Q: A lone phenylalanine is the only aromatic residue at this site on the SHSP domain-containing protein of Candidatus Methanomassiliicoccus intestinalis. The binder is a nanobody, and both chains are numbered sequentially.

Target: MMNEYEVDTVQEREQYKIQIKLPGVDAGDIALEATDAGFCISIGDNSQCFILSHSVDVDNSRAAFDGETLYLEMPIKFPIHGKRLNISSGCLDMGEGKHSCV

Starting nanobody: QVQLVESGGGLVQAGGSLRLSCAASRSISRIYLMGWYRQAPGKQRELVADITTDGSTNYADSVKGRFTIARDNAKNTAYLQMNSLKPEDTAVYYCNAGIENNITIELWGQGTQVTVSS

Here is the predicted structure of the unmutated complex.
């Protein structure tokens, strides 16, 4: 069974809001790596990557951890598109692309 | 789970001094920035002072010369020495820390009240 963090992703008009449950995790053990296509979170040897349907602005993204939940806000880079999109959390890419979206 | 613990707030007379402490868990590595913000009733939260691991400091203009920030990297603890306190320094003081990642992960304390009476 792959390690899966409990992740809730909400797309707003201009940003993604993402909550990742990490109970019992020390903030210093969290590795958060982001690109304009998504992000990976790693704790120790366990990692999981998420691909977002819209490009994001990493330089203006923000993260906060309260000891239980990691909150991530990622602004959407495309300036014009107004269509509502359904966002699935969790396409796992543990190396090379592939495989399941939830 | 509590990541930052603040202490040292309280009631003090104008002209007095207080020392705030903020301790991060010893197990939290990669804290590159620690500091304090404050929020008075009806005002926005504002930076008071911060300090990097290398000891570089930044102060709000309203506290320069009166407040001094220091850091003990071995204890993951920052200290704010507040001298010559004025009633306008009355606020809730929040500790803040930044964990270095490609997106900085911020930690916040719950706040400690500082009240300066005239």
């Amino acid at each position: 069974m792959m390690n899966e963090y409990e992740v809730d992703t909400v797309q707003e008009r201009e940003q993604y809001k993402i909550q990742i449950k990490l109970p019992g995790v020390d903030a210093g053990d969290i590795a958060l790596e982001a690109t304009d296509a998504g992000f990976c979170i790693s704790i120790g040897d366990n990692s999981q990557c998420f691909i977002l349907s819209h490009s994001v602005d990493v330089d203006n993204s923000r993260a906060a951890f309260d000891g239980e939940t990691l909150y991530l806000e990622m602004p959407i880079k495309f300036p014009i598109h107004g269509k509502r999109l359904n966002i699935s959390s969790g396409c796992l890419d543990m190396g090379e692309g592939k495989h399941s979206c939830v | 789970q509590v990541q930052l613990v603040e202490s040292g707030g309280g009631l003090v007379q104008a002209g007095g001094s207080l020392r705030l402490s903020c301790a991060a868990s010893r197990s939290i590595s990669r804290i590159y920035l620690m500091g304090w913000y404050r929020q008075a009733p009806g005002k926005q939260r504002e930076l008071v002072a911060d300090i990097t691991t290398d000891g570089s400091t930044n102060y709000a203009d309203s506290v320069k010369g009166r407040f001094t920030i220091a850091r003990d990297n071995a204890k993951n603890t920052a200290y704010l020495q507040m001298n010559s306190l004025k009633p306008e320094d009355t606020a809730v003081y929040y500790c803040n820390a930044g964990i270095e990642n490609n997106i900085t992960i911020e930690l916040w304390g719950q706040g400690t009240q500082v009240t300066v009476s005239s």

How do they meet?

A: The binder's CDR3 runs along the target strand carrying that residue, Phe65, while CDR1 sits by target residues 26 to 30. Every structure and every effect on binding here is computed, not measured.

Q: How would you classify the binder swap Glu106→Met: affinity-enhancing, affinity-reducing or neutral?

A: Neutral, as predicted, so it is not kept. This CDR3 position stops touching target Ala64 but retains its backbone hydrogen bonds to Ala63 and Phe65, which need no particular side chain.

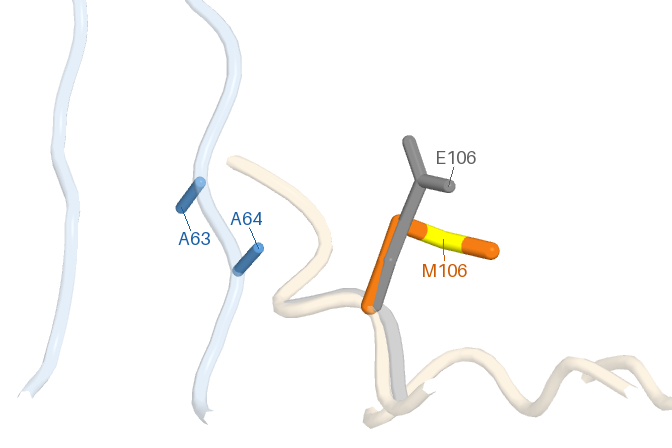
Glu106→Met near target Ala63 and Ala64, with the old side chain gray, the new one orange and target residues blue. The close-ups each come from a single predicted structure, whose polar contacts are dashed; the discussion ignores those that don't recur across predictions.

Q: Is Ile28→Ser an upgrade?

A: Yes, a predicted upgrade, and it becomes the best design so far. The CDR1 isoleucine rests against target Ala27, whereas the small, polar serine has no lasting contact. The contacts don't explain the gain.

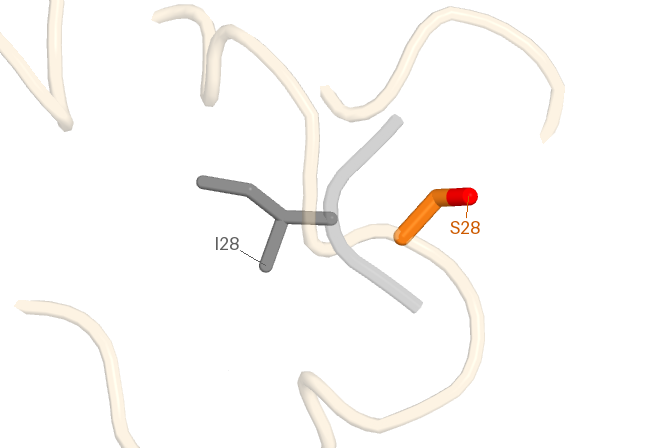
Ile28→Ser, with the old binder laid onto the new pose and no target residue close enough to draw.

Q: Good or bad for binding: Ile99→Tyr?

A: Very bad, by prediction. Ile99 in CDR3 lies against target Ala27, and with tyrosine the binder cannot be placed reliably. The larger ring may not fit there.

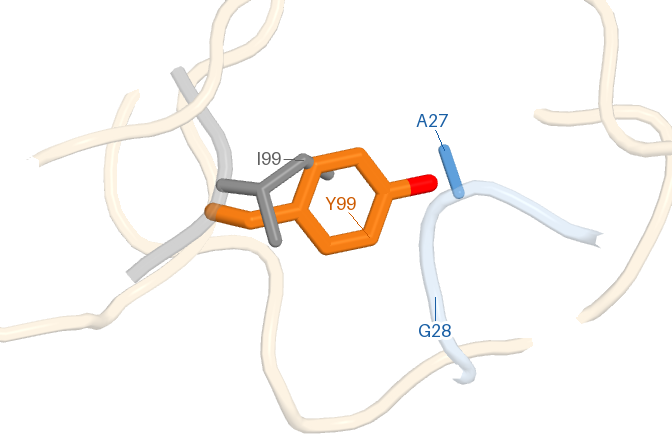
Ile99→Tyr beside target Ala27 and Gly28.

Q: Does Ser27→Asp/Ile103→Arg/Glu106→Ile undermine the best design so far?

A: Yes, it severely undermines predicted binding, leaving no dependable pose. Beforehand, binder Ser27 grazes target Asp26, Glu106 pairs with the target strand, and Ile103 nestles among target residues including Leu32, Val58 and Leu72. Burying arginine's charge could be costly, as could putting two aspartates together, but the trial doesn't separate them.

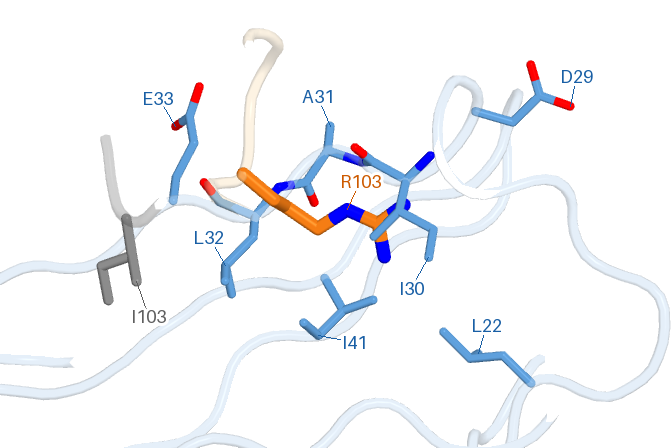
Ile103→Arg, laid onto the earlier design's pose, near target Ile30, Leu32 and Ile41.

Q: How does Arg26→Thr/Leu33→Thr/Glu100→Lys classify?

A: As affinity-enhancing in the prediction, and all three swaps carry forward. In CDR1, Arg26 leans on target Asp26, while Thr26 hydrogen-bonds to it, a natural role for a hydroxyl beside an acid. Binder positions 33 and 100 have no stable contact before or after. Elsewhere, binder Ser28 now touches target Gly28, and framework Gln3 loses its hydrogen bond to the backbone of target Ala27. The new bond may help, but no single swap can take the credit.

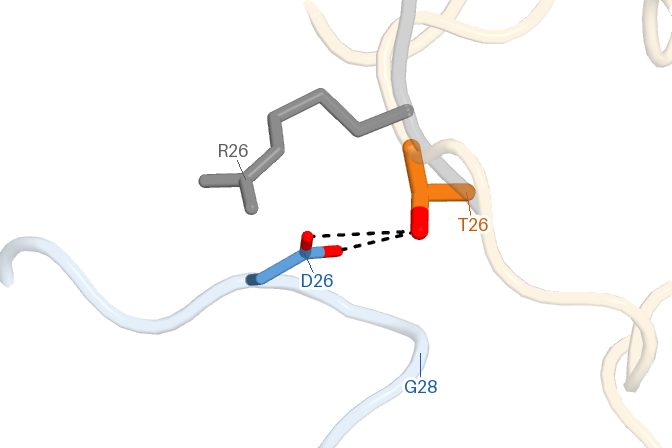
Arg26→Thr beside target Asp26 and Gly28.

Q: Would Ser28→Arg/Arg30→Ile/Asn101→Thr be an upgrade?

A: No, a steep predicted downgrade, with no trustworthy placement. In the best design so far, Ser28 touches target Gly28, Arg30 hydrogen-bonds to the target backbone at Gly28 and Ile30, and Asn101 does so at Leu32. Isoleucine's side chain cannot make such bonds, which is one plausible cause among several.

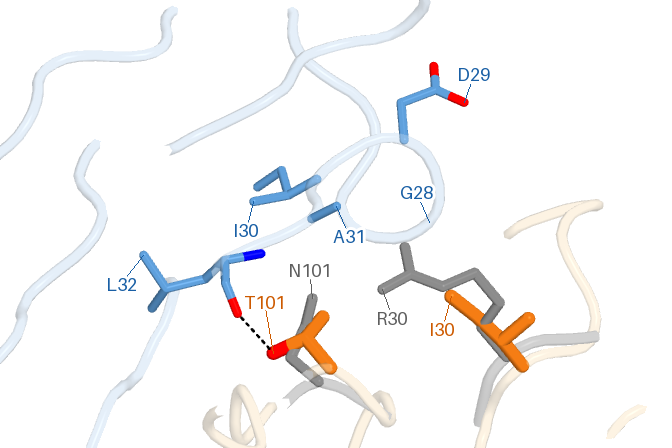
Asn101→Thr and Arg30→Ile along target Gly28 to Leu32.

Q: Is Thr104→Tyr/Ile105→Leu/Glu106→Asp good or bad for binding?

A: Bad, by a wide predicted margin, and the pose becomes uncertain. Before these CDR3 swaps, Thr104 only brushes target Ala63, and Ile105 fits against target Ile30, Leu32 and Leu70. Glu106 by now also forms a salt bridge with target Arg62. A reshaped hydrophobic side chain, a shorter acid or an added ring could each disturb that fit.

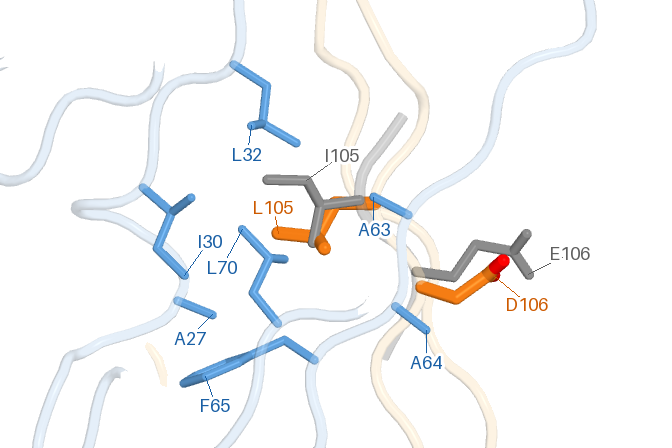
Ile105→Leu and Glu106→Asp among target Ile30, Leu32, Ala64, Phe65 and Leu70.

Q: Does Glu106→Ser undermine what the design does well?

A: Yes, predicted binding falls. Serine keeps the backbone bonds and the contact with target Ala64, which binder Ile105 now touches too, but the salt bridge to target Arg62 goes. That loss is the likely cost, and it fits methionine being neutral earlier, in a design with no bridge to lose.

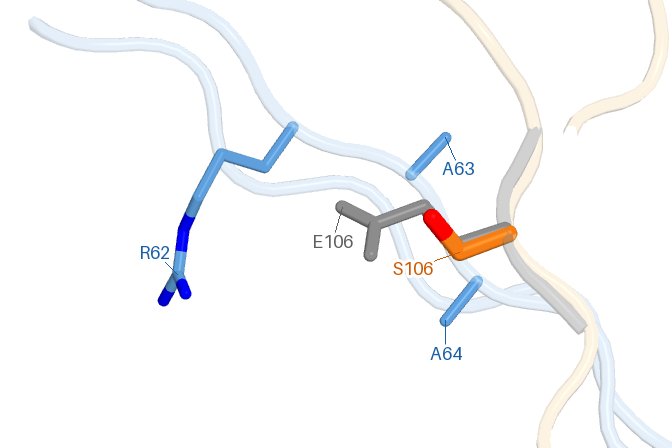
Glu106→Ser beside target Arg62, Ala63 and Ala64.

Q: Is Thr26→Asn/Glu106→Met/Leu107→Ala enhancing, reducing or neutral?

A: Strongly affinity-reducing, as modelled, with no settled pose. The swaps replace Thr26, which bonds to target Asp26, remove the charge facing target Arg62, and shorten Leu107, which covers target Ala27 and Phe65. Losing hydrophobic contact with that ring may matter, though it isn't tested alone.

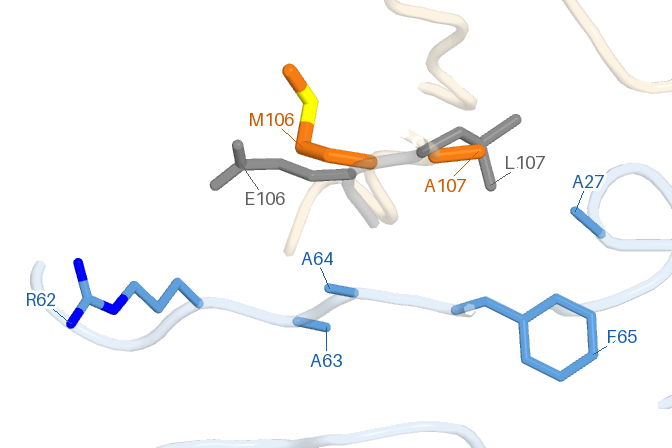
Glu106→Met and Leu107→Ala near target Ala27, Arg62 and Phe65.

Q: Is Thr26→Ala/Asn102→Asp/Leu107→Tyr an upgrade?

A: No, a large computed downgrade. Ala26 gives up the bond to target Asp26. Asp102 keeps its hold on target Ala34 and adds a backbone bond to Leu32 and contact with Glu33, while Tyr107 meets the same residues as leucine. Elsewhere, binder Gln3 leaves target Phe65 and Gly67, and binder Ser28 leaves Gly28. Those losses, or repulsion between Asp102 and target Glu33, may outweigh the additions.

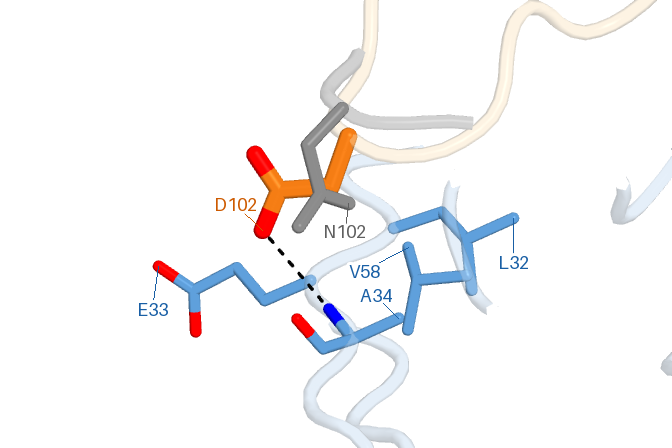
Asn102→Asp near target Leu32, Glu33, Ala34 and Val58.

Q: Good or bad: Ile105→Met?

A: Bad for predicted binding. Methionine still reaches target Ile30 and Leu70, but trades Leu32 for Ala27, Ala63 and Phe65. Binder Gln1 picks up target Gly67, yet Ile103 loses target Ala63 and the Glu106 salt bridge breaks. The longer, flexible chain seems to seat the loop less well despite touching more.

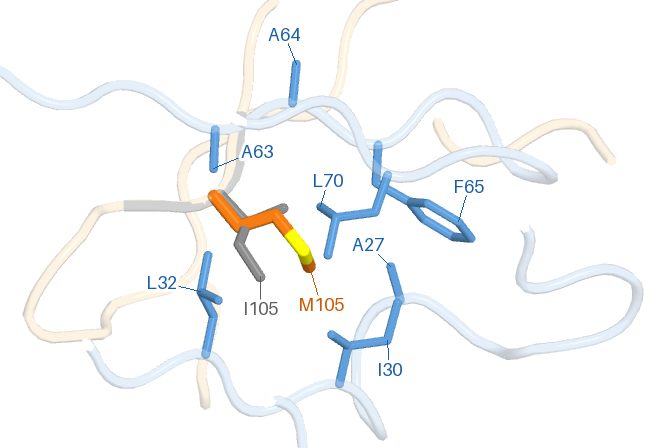
Ile105→Met among target Ala27, Ile30, Leu32, Phe65 and Leu70.

Q: Does Thr104→Pro undermine the interface?

A: Yes, heavily, in the prediction. Either residue only skims target Ala63, but binder Ser28, Ile99 and Glu106 lose their respective links to target Gly28, Ala27 and Arg62. Proline restricts the backbone and lacks an amide hydrogen, so it may distort CDR3.

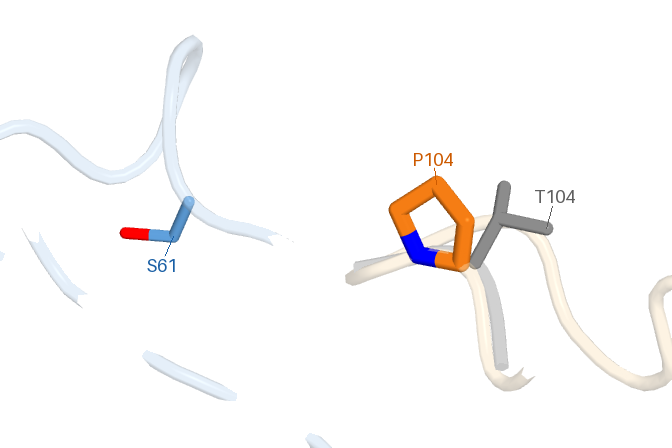
Thr104→Pro near target Ser61.

Q: Which class does Ile105→Leu fall into by itself?

A: Sharply affinity-reducing, as computed. Leucine keeps target Ile30 but shifts from Leu32 and Leu70 to Ala63, Ala64 and Phe65. Binder Ile103 loses target Val58, and the salt bridge goes again. Together with methionine, this suggests that isoleucine's shape, branched next to the backbone, matters beyond its hydrophobicity. This swap could also suffice to explain the earlier triple containing it.

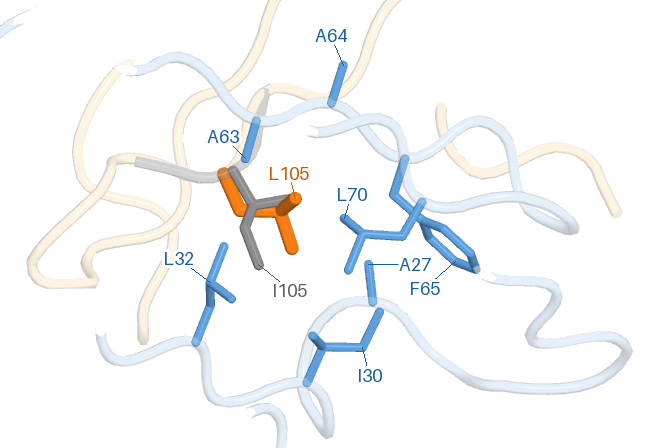
Ile105→Leu among target Ile30, Leu32, Ala63, Phe65 and Leu70.

Q: Does Ser28→His/Arg30→Met/Ile103→Leu count as an upgrade?

A: No, it is expected to be a major downgrade, and no convincing pose emerges. Histidine adds bulk where Ser28 meets target Gly28, methionine cannot reproduce Arg30's bonds to the target backbone, and leucine alters the branching within Ile103's hydrophobic patch. Both variants lacking Arg30 fare poorly, but neither isolates it.

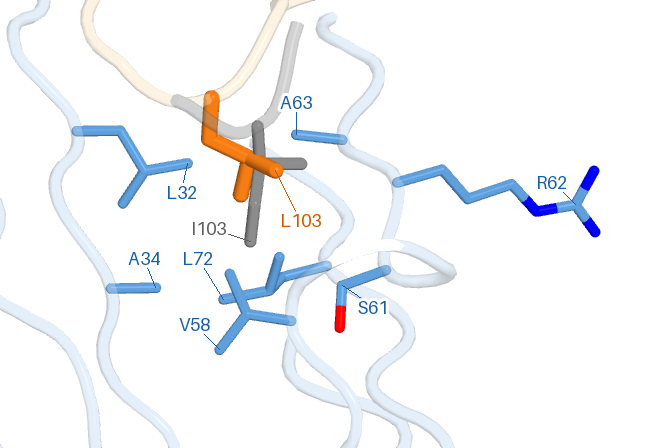
Ile103→Leu among target Leu32, Ala34, Val58 and Leu72.

Q: And Thr26→Arg/Asn101→Trp/Ile105→Val, good or bad?

A: Very bad for modelled binding, with the binder's position unresolved. Thr26 and Asn101 supply hydrogen bonds to target Asp26 and Leu32, and both are replaced. Tryptophan may also crowd the surface, while valine may underfill the space by target Ile30 and Leu70. Their separate effects are unknown.

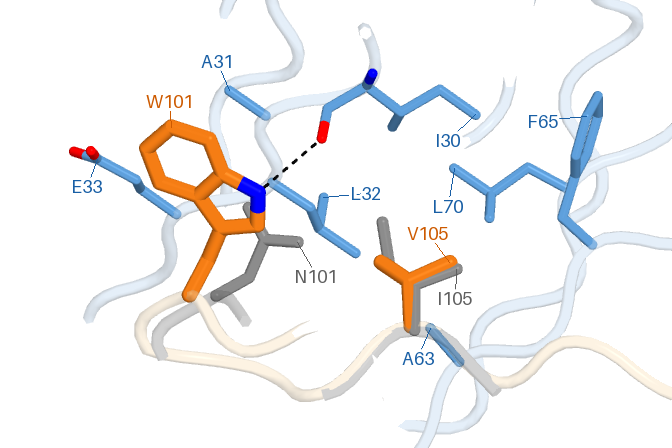
Ile105→Val and Asn101→Trp near target Ile30, Leu32, Glu33 and Leu70.

Q: Does Ile103→Pro undermine the best design so far?

A: No, it keeps pace in the prediction, though it isn't adopted. Proline retains target Leu32, Ser61 and Leu72 while losing Ala34, Val58, Arg62 and Ala63. Its binder neighbour Asn102 gains backbone bonds with target Leu32 and Ala34 and a hydrogen bond to Glu33, which may compensate.

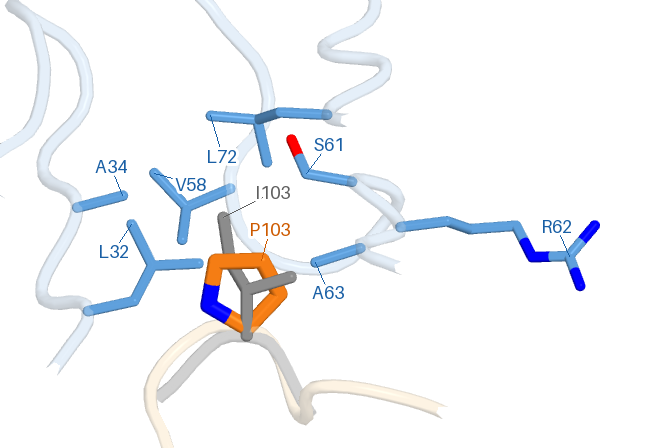
Ile103→Pro among target Leu32, Val58, Ser61 and Leu72.

Q: Which design comes out best overall?

A: The one carrying Arg26→Thr/Ile28→Ser/Leu33→Thr/Glu100→Lys. It is predicted to bind far better than the start, with moderate confidence in its interface.

Final sequence: QVQLVESGGGLVQAGGSLRLSCAASTSSSRIYTMGWYRQAPGKQRELVADITTDGSTNYADSVKGRFTIARDNAKNTAYLQMNSLKPEDTAVYYCNAGIKNNITIELWGQGTQVTVSS

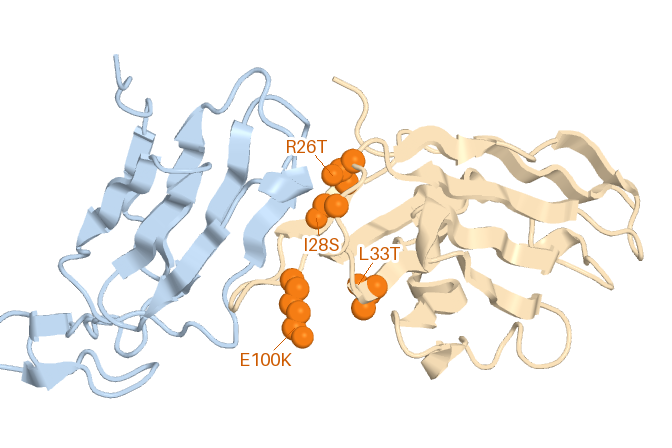
The whole final complex, with the target pale blue, the binder pale orange and side chains that differ from the start as orange spheres.

Q: What does this target want from a binder?

A: The predictions favor a CDR3 that combines backbone pairing with closely fitted hydrophobic side chains. That means isoleucine at 105 against target Ile30, Leu32 and Leu70, glutamate at 106 reaching target Arg62, and isoleucine or proline at 103. Binder Ile99 and Leu107 cover target Ala27, with Leu107 also on Phe65. They also appear to favor a small serine at 28 and hydrogen-bonding side chains at binder positions 26, 30, 101 and 102, though evidence for those four and for Leu107 comes only from combined swaps.

They disfavor tyrosine at 99, proline at 104, leucine or methionine at 105, serine at 106 and, less certainly, a buried charge at 103.